Recognition of a Bacillaceae DUF3168 protein by a helical minibinder

A phenylalanine, flanked by leucines on a helix, was the most distinctive residue of the binding site on the DUF3168 domain-containing protein from Bacillaceae. Histidines and glutamates lay along the same helical face, with a strand beside it. All structures and outcomes here were computed rather than measured, so every statement about binding rests on a prediction of the interface.

Target sequence: MNLVAVKELITQIKKDIGIPIIKGNTKAPAPKPPYGMYNITSPYIKGKGRGAVTLHDSESGPYEKRTEEYTFTISFSIFAENTETTIGLAHKVHQWFLFLGEEFIREQGFVIASVGNIENRTTFLVDDYEYRYGFDVQFRAVDEQIRQIETIEKVEITNLGG

Starting binder, 85 residues: SAESEKQKRLVQEDLDRIQMKVRRAEQEGDQDYAKIRQEAFKLSMKIVEDILKAKSEEERQWFFEKMNELNEAAQKLLQIRYAAQ

Co-folded model of the target and the binder:
Amino acid sequence: MNLVAVKELITQIKKDIGIPIIKGNTKAPAPKPPYGMYNITSPYIKGKGRGAVTLHDSESGPYEKRTEEYTFTISFSIFAENTETTIGLAHKVHQWFLFLGEEFIREQGFVIASVGNIENRTTFLVDDYEYRYGFDVQFRAVDEQIRQIETIEKVEITNLGG
Amino acid sequence: SAESEKQKRLVQEDLDRIQMKVRRAEQEGDQDYAKIRQEAFKLSMKIVEDILKAKSEEERQWFFEKMNELNEAAQKLLQIRYAAQ
């Protein structure tokens, strides 16, 4: 899974929506509301079999490229000071996935498999409410691996072009 | 209120129309995806305004349900576009 691309995705959402978004299950203290939180809630689902293998040429010599499809899920939560603000911000983040962020998501190598409904996850603590709305996004992606191939010295060569 | 019921009727009419266009796109594939997406986005913004202005929990829940139905239609439209690539 490309965690660099996930971090880039989160960074762009922060820029576009204008709230901090932290990774869940961390020891860092939560910021003051409003803020978002994300958790990668897998499982990974790898493609069956061996994946696709293609051969390529470069200045560094021939190389092999392996590709494998996989899926993963990110759970988003939005926290704010009241129900209305929390719903409004959750809606903005949700709209980012359905409409505004599509090109950026594709540029990161991700395709949306599903975007879940926004759900109320507000809890009552001892002396106050923790206003919380959230949804899950399932992505499909491709994992690529590059392996250099040693040069073949034999004179007979199979046509590699199409 | 009469204003609230009028707003619900307008939202439902727009939602029904978008859902029908998405179903036709799924079945026939000859649709203007960009136009349908723009209509869905515009309706989504109207619905969230209704959620934020709602004067009762029942009214808020009604509009929230419509927002969820619209988002499901928008998700289907997104998948249709992926398949058409």
């Amino acid at each position: 899974m490309n965690l660099v691309a996930v971090k880039e995705l989160i960074t762009q959402i922060k820029k576009d929506i204008g709230i901090p978004i932290i990774k869940g299950n961390t020891k860092a203290p939560a910021p003051k509301p409003p803020y978002g939180m994300y958790n990668i809630t897998s499982p990974y689902i790898k493609g069956k079999g061996r994946g696709a293998v293609t051969l390529h040429d470069s200045e560094s010599g021939p190389y092999e490229k392996r590709t494998e499809e996989y899926t993963f899920t990110i759970s988003f939560s939005i926290f704010a000071e009241n129900t209305e603000t929390t719903i409004g911000l959750a809606h903005k983040v949700h709209q980012w996935f359905l409409f505004l962020g599509e090109e950026f998501i594709r540029e990161q190598g991700f395709v949306i498999a599903s975007v879940g409904n926004i759900e109320n996850r507000t809890t009552f603590l001892v002396d106050d409410y923790e206003y919380r709305y959230g949804f899950d996004v399932q992505f499909r992606a491709v994992d690529e691996q590059i392996r250099q191939i040693e040069t073949i010295e034999k004179v007979e060569i199979t046509n590699l072009g199409g | 209120s009469a204003e609230s019921e009028k707003q619900k009727r307008l939202v439902q009419e727009d939602l029904d129309r978008i859902q029908m266009k998405v179903r036709r796109a799924e079945q026939e594939g000859d649709q203007d995806y960009a136009k349908i997406r723009q209509e869905a986005f515009k309706l989504s913004m109207k619905i969230v305004e209704d959620i934020l202005k709602a004067k009762s929990e029942e009214e808020r829940q009604w509009f929230f349900e419509k927002m969820n139905e619209l988002n499901e239609a928008a998700q289907k439209l997104l998948q249709i576009r992926y398949a058409a690539q």

The binder's second helix ran along target residues E84 to E102, while its third lay between that helix and the strand bearing target I112 to V115. Each variant was built on the template, the best design up to that point, and compared with it. Below, substitutions always refer to the binder, and the partners they touch belong to the target.

In R37Q+E72R, binder R37 had formed a salt bridge with target E102, lain against F99 and hydrogen-bonded to the backbone of L98 and F99, while E72 had hydrogen-bonded to N117. With these substitutions, the binder was predicted to rank far below the template. No reliable complex emerged. Losing the charge opposite E102 was a plausible cause, although the charge reversal at 72 could have contributed.

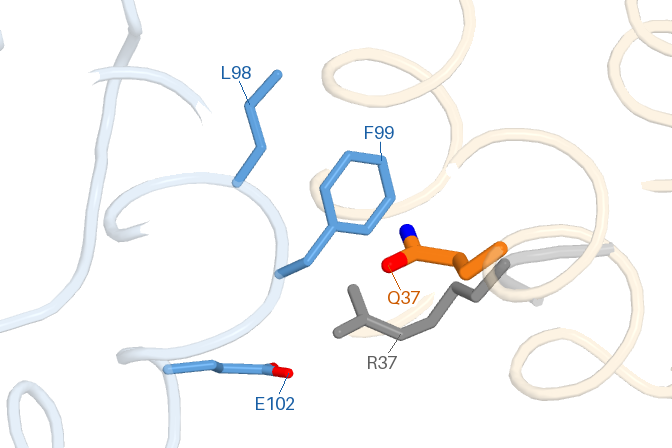
R37Q overlaid on the template's pose near target L98, F99 and E102, with the old side chain gray, the new one orange and target residues blue. Here and below, any dashes link polar atoms that lie close in one sampled model; the text follows the consensus of the predictions, so the two can differ.

N71V+Q75N changed two residues of the third helix. N71 had touched target H94 and L98, hydrogen-bonding to the former, and Q75 had rested on S114 and V115, bonding to the V115 backbone. Against the template, predicted binding was far superior. V71 kept both partners without the hydrogen bond, and N75 made the same contacts as glutamine with a shorter side chain. Compact residues may have seated the helix better, but neither substitution could be credited alone. This variant became the template.

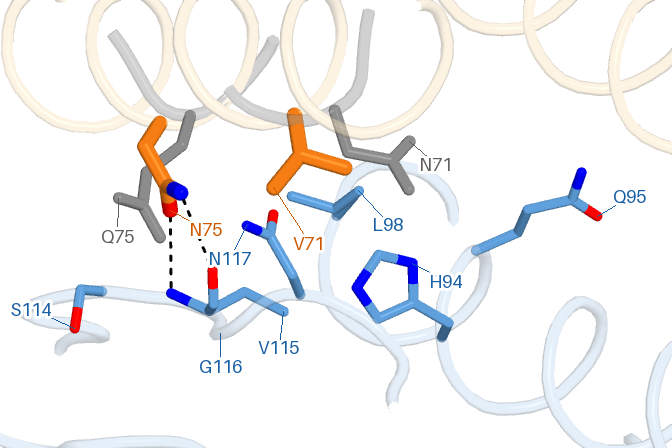
N71V and Q75N with target H94, L98, S114 and V115.

A40H+L78M replaced an alanine lying against target F99 and a leucine against E102. Modelled binding was preserved. H40 only grazed Q95 and L98, M78 shifted to I112, and binder S44 gained hydrogen bonds to H91. Gains and losses apparently balanced, and the template was retained.

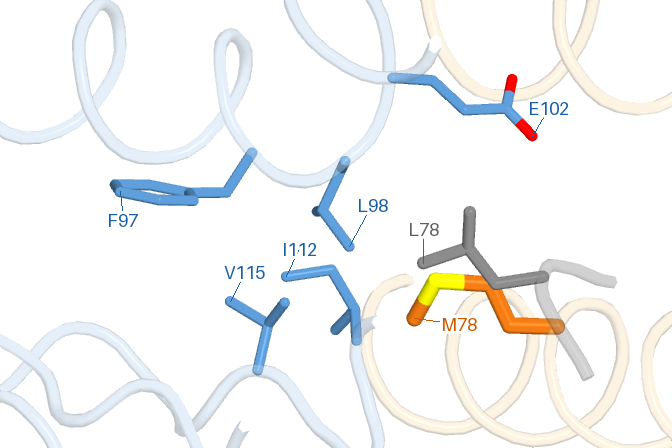
L78M with target L98, E102 and I112.

The binder was next altered by R60P+V71L, at the arginine paired with target E84 and the valine against H94 and L98. Its predicted grip was greatly loosened, and no dependable pose was found. Proline removed the salt bridge and may have distorted the helix, while leucine may have been too large for its place.

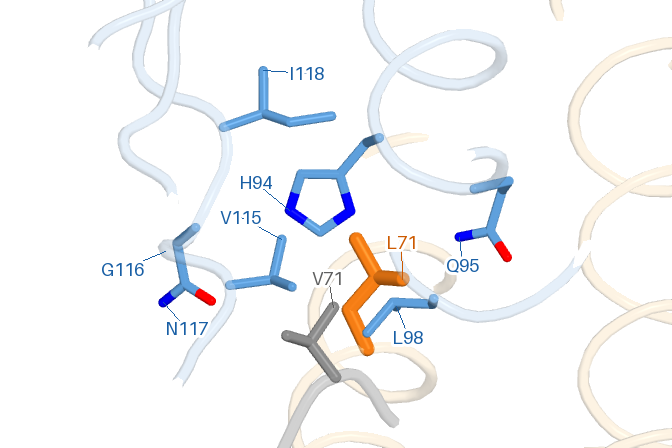
V71L with target H94, L98 and V115.

F64L+Y82R removed two aromatic rings, that of F64 on target I87 and H91 and that of Y82 on R106, V111 and I112. The variant was expected to bind far more weakly than the template. L64 scarcely reached H91, and R82, though still on V111, brought its positive charge close to target R140. Lost packing and repulsion probably both counted.

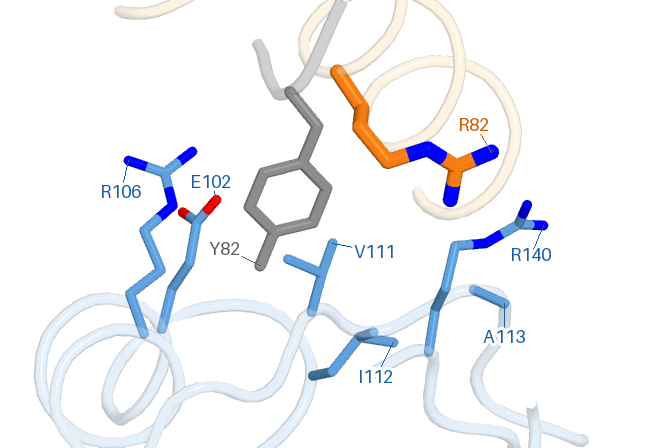
Y82R with target R106, V111, I112 and R140.

N75Y+Y82K changed the same tyrosine, together with the asparagine that lay on target S114 and V115 and bonded to the V115 backbone. Computed binding proved far inferior, with no trustworthy placement of the binder. A bulky ring may not have fitted against the strand, and lysine again put a positive charge near target arginines.

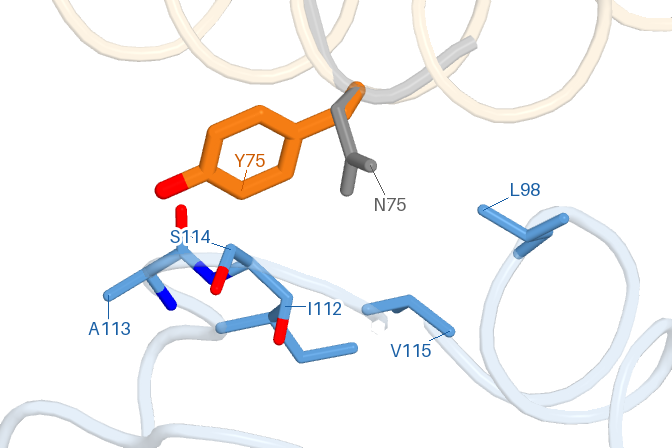
N75Y overlaid on the template's pose near target L98, S114 and V115.

In R37K+M45N, the arginine had bound target E102 and the F99 backbone, whereas the methionine had only brushed Q95. Predicted binding was enhanced. K37 kept the salt bridge and backbone bond and also lay against F99. N45 hydrogen-bonded to Q95, and binder S44 bonded to H91 again. A stronger polar network along the second helix was a likely explanation, though the shares of the two substitutions were unknown. Both were carried into the new template.

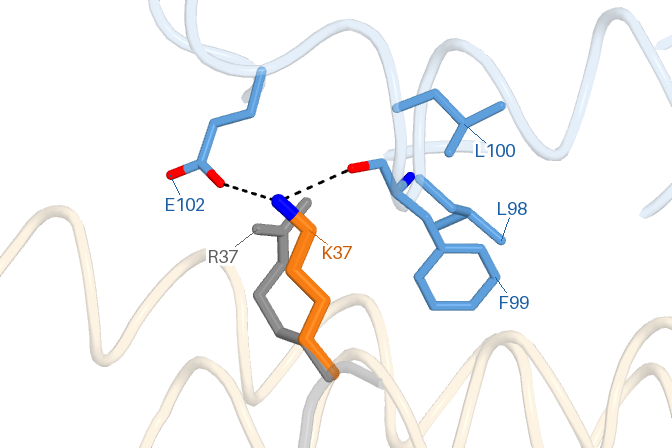
R37K with target L98, F99, L100 and E102.

N68M+N75Q altered an asparagine resting on target N117 and the one bonded to the V115 backbone. The modelled grip slackened greatly, leaving no credible pose. Glutamine at 75 had been compatible with a complex in the starting design, so its extra length seemed an incomplete explanation. Methionine beside polar N117 may have shared the responsibility.

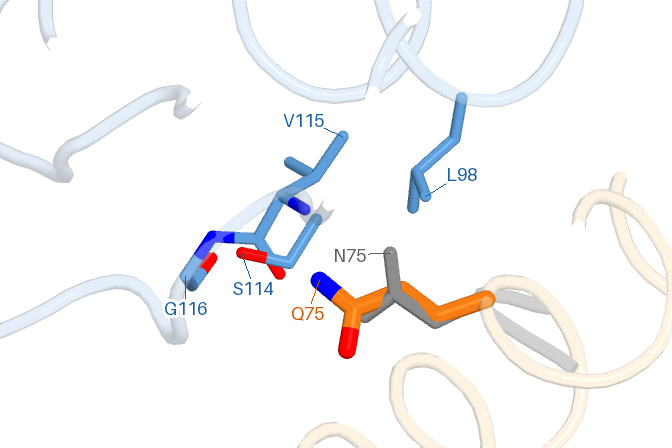
N75Q overlaid on the template's pose near target S114, V115 and G116.

A40G+V71L changed the alanine on target F99 and the valine on H94 and L98. With this pair, the binder was predicted to fall far below the template, and it could not be placed reliably. Glycine gave up a methyl group and tends to weaken helices. Leucine at 71 had now twice accompanied a lost pose, which suggested crowding without isolating it.

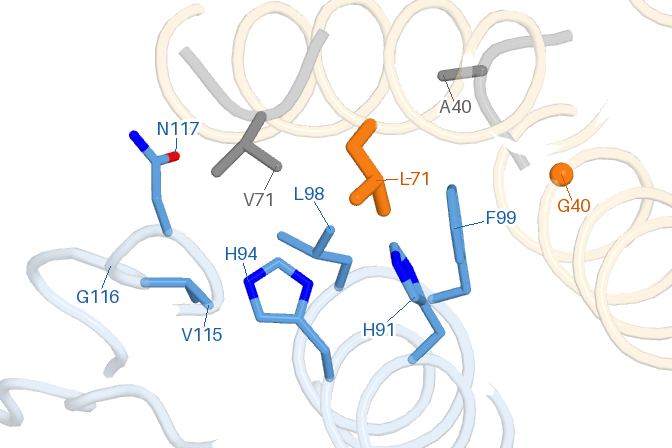
V71L and A40G with target H94, L98 and F99.

A40V+F41M involved the same alanine and its neighbor F41, which had spanned target Q95, F99 and L100. Set against the template, the variant was inferior in predicted binding. Both new residues touched F99, but methionine reached neither Q95 nor L100. A flexible chain probably covered this patch less well than a flat ring, and binder V71 also lost contact with L98.

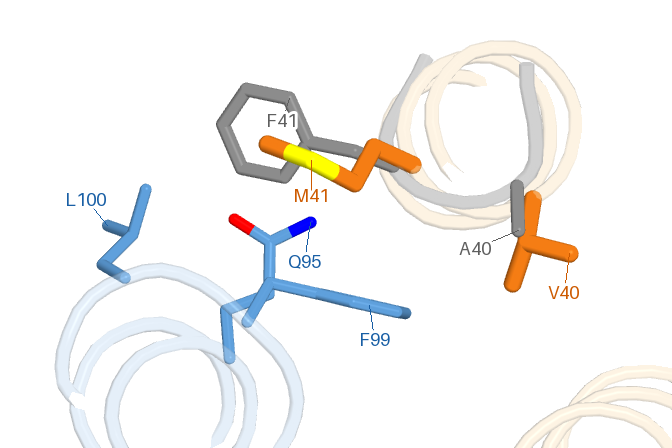
F41M and A40V with target Q95, F99 and L100.

L52Y+Q79H addressed opposite ends of the interface. L52 had lain on target E84 and I87, and Q79 had hydrogen-bonded to R140 and the backbone of I112 and A113. Computed binding was diminished. Y52 touched E84 and G88 but left I87, and H79 made only marginal contact with R140. Histidine apparently could not reproduce the amide's bonds to the strand.

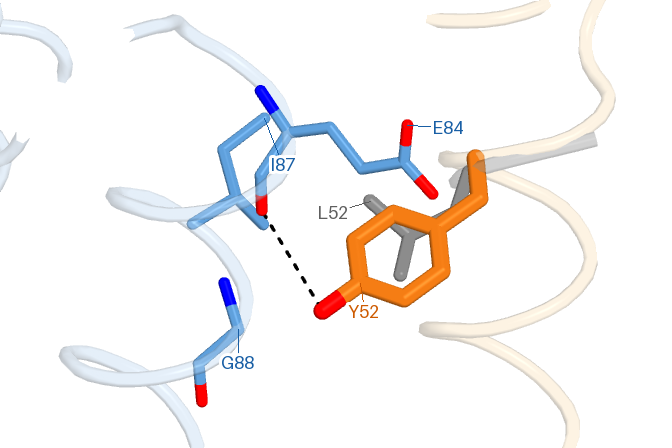
L52Y with target E84, I87 and G88.

L52V+N75D shortened that leucine and gave a charge to the asparagine on target S114 and V115. The expected grip was much weakened. V52 reached only E84, while D75 kept the backbone bond but no longer packed against V115. The loss of I87 contact and the cost of partly burying a carboxylate were both plausible reasons.

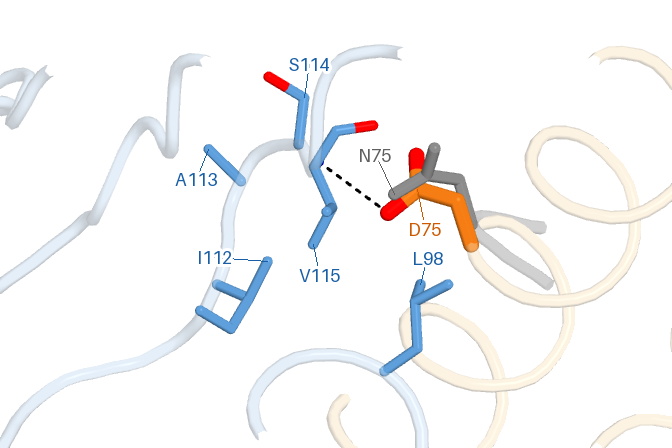
N75D with target L98, S114 and V115.

V71N+L78R restored the original asparagine at the position facing target H94 and L98, and replaced the leucine on E102. The binder was predicted to rank alongside the template, which was kept. N71 stayed on H94 and hydrogen-bonded to N117 and the backbone of V115 and G116. R78 lay on I112 and bonded to its backbone. These polar contacts may have offset lost packing, suggesting that size mattered more than hydrophobicity at 71.

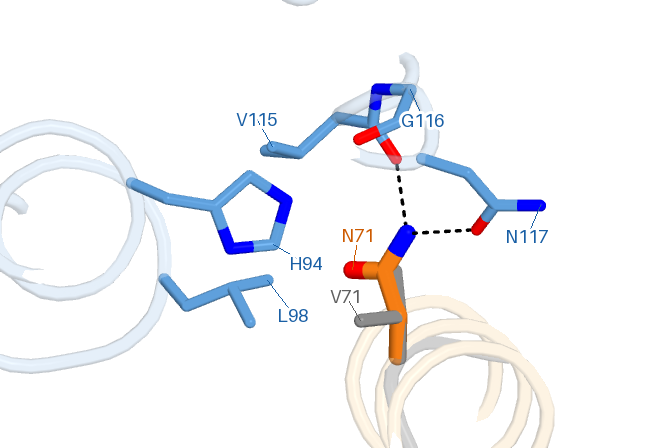
V71N with target H94, V115, G116 and N117.

In K37A+V71M, the lysine had engaged target F99 and E102, and the valine H94 and L98. Modelled binding was far inferior to the template's. A37 lost the salt bridge and backbone bond and hardly met F99. M71 extended to F99, but binder S44 lost its bonds to H91. The missing charge and a helix displaced by the longer side chain could each have contributed.

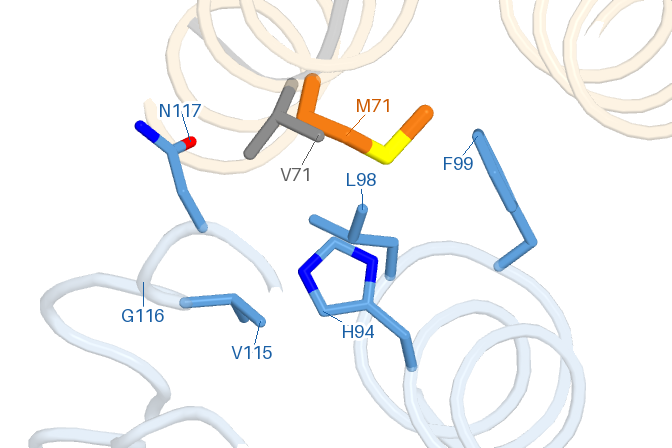
V71M with target H94, L98 and F99.

L52N+Y82D exchanged the leucine on target E84 and I87 and the tyrosine on V111 and I112. Predicted binding was sharply diminished, and no convincing complex formed. Small polar groups presumably made poor partners for the hydrophobic residues at both ends of the site.

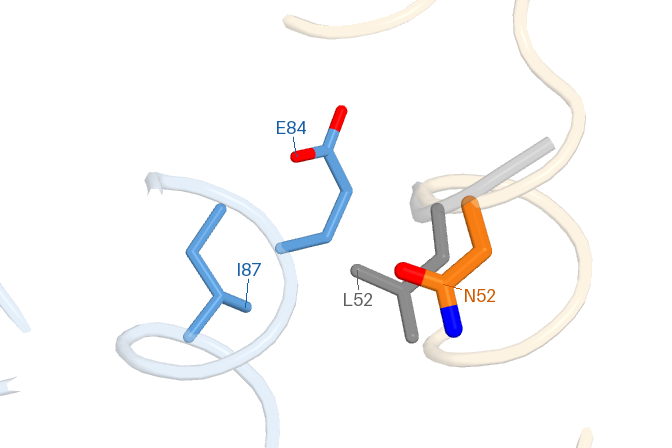
L52N overlaid on the template's pose near target E84 and I87.

The binder was then altered by S44H+N45S. S44 had hydrogen-bonded to target H91 and Q95, and N45 to Q95. Its computed grip remained about as it was, and the template stood. H44 lay against H91, Q95 and F99 and bonded to H94 and Q95, while S45 kept the Q95 bond. Binder V71 and A74 lost contact with L98, perhaps cancelling any gain.

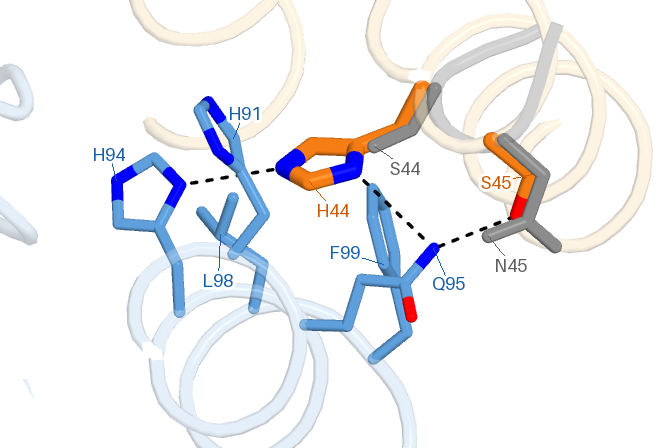
S44H and N45S with target H91, H94, Q95 and F99.

N75L+Q85Y replaced the asparagine bonded to the backbone of target V115 and the terminal glutamine, which had just skimmed R106. The variant was predicted to rank far below the template. L75 touched L98, S114 and V115 but could not form the backbone bond, and binder S44 lost its bonds to H91. Y85 both packed against and hydrogen-bonded to R106, but this peripheral gain apparently did not repay the central losses.

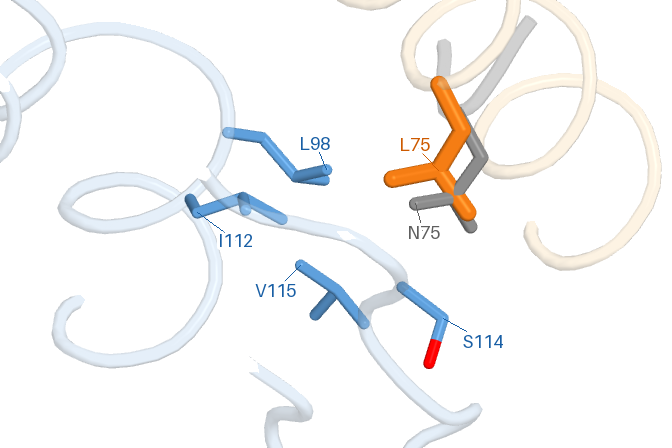
N75L with target L98, S114 and V115.

The best design overall therefore carried R37K+M45N+N71V+Q75N. Its interface was modelled with confidence, and its predicted binding was far better than that of the starting binder.

Final sequence: SAESEKQKRLVQEDLDRIQMKVRRAEQEGDQDYAKIKQEAFKLSNKIVEDILKAKSEEERQWFFEKMNELVEAANKLLQIRYAAQ

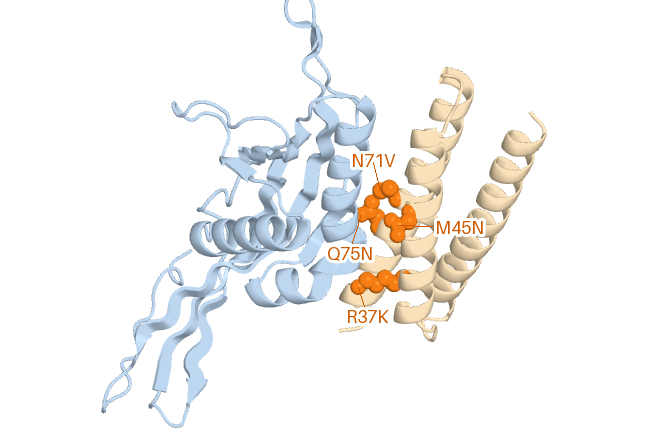
The final complex, with the target pale blue, the binder pale orange and side chains that differ from the start as orange spheres.

Because substitutions came in pairs, the preference at any one position remained an inference. On the second helix, the predictions favored a positive residue at binder position 37 opposite target E102, phenylalanine at 41 over F99 and L100, hydrogen-bonding side chains at 44 and 45 facing H91 and Q95, and leucine at 52 against I87. On the third, they favored a compact valine or asparagine at 71 against target H94, short neutral amide at 75 for the V115 backbone, glutamine at 79 for the strand, and aromatic rings at 64 and 82 over I87 and V111. Position 78 accepted methionine and arginine as well as leucine.

The predictions disfavored leucine or methionine at binder position 71, bulky, hydrophobic or acidic replacements at 75, charge of either sign at 82, removal of the charge at 37, and proline or glycine at the helical positions tried. In the models, this target was best served by compact residues at the center, hydrogen bonds to its exposed backbone and hydrophobic cover at both ends.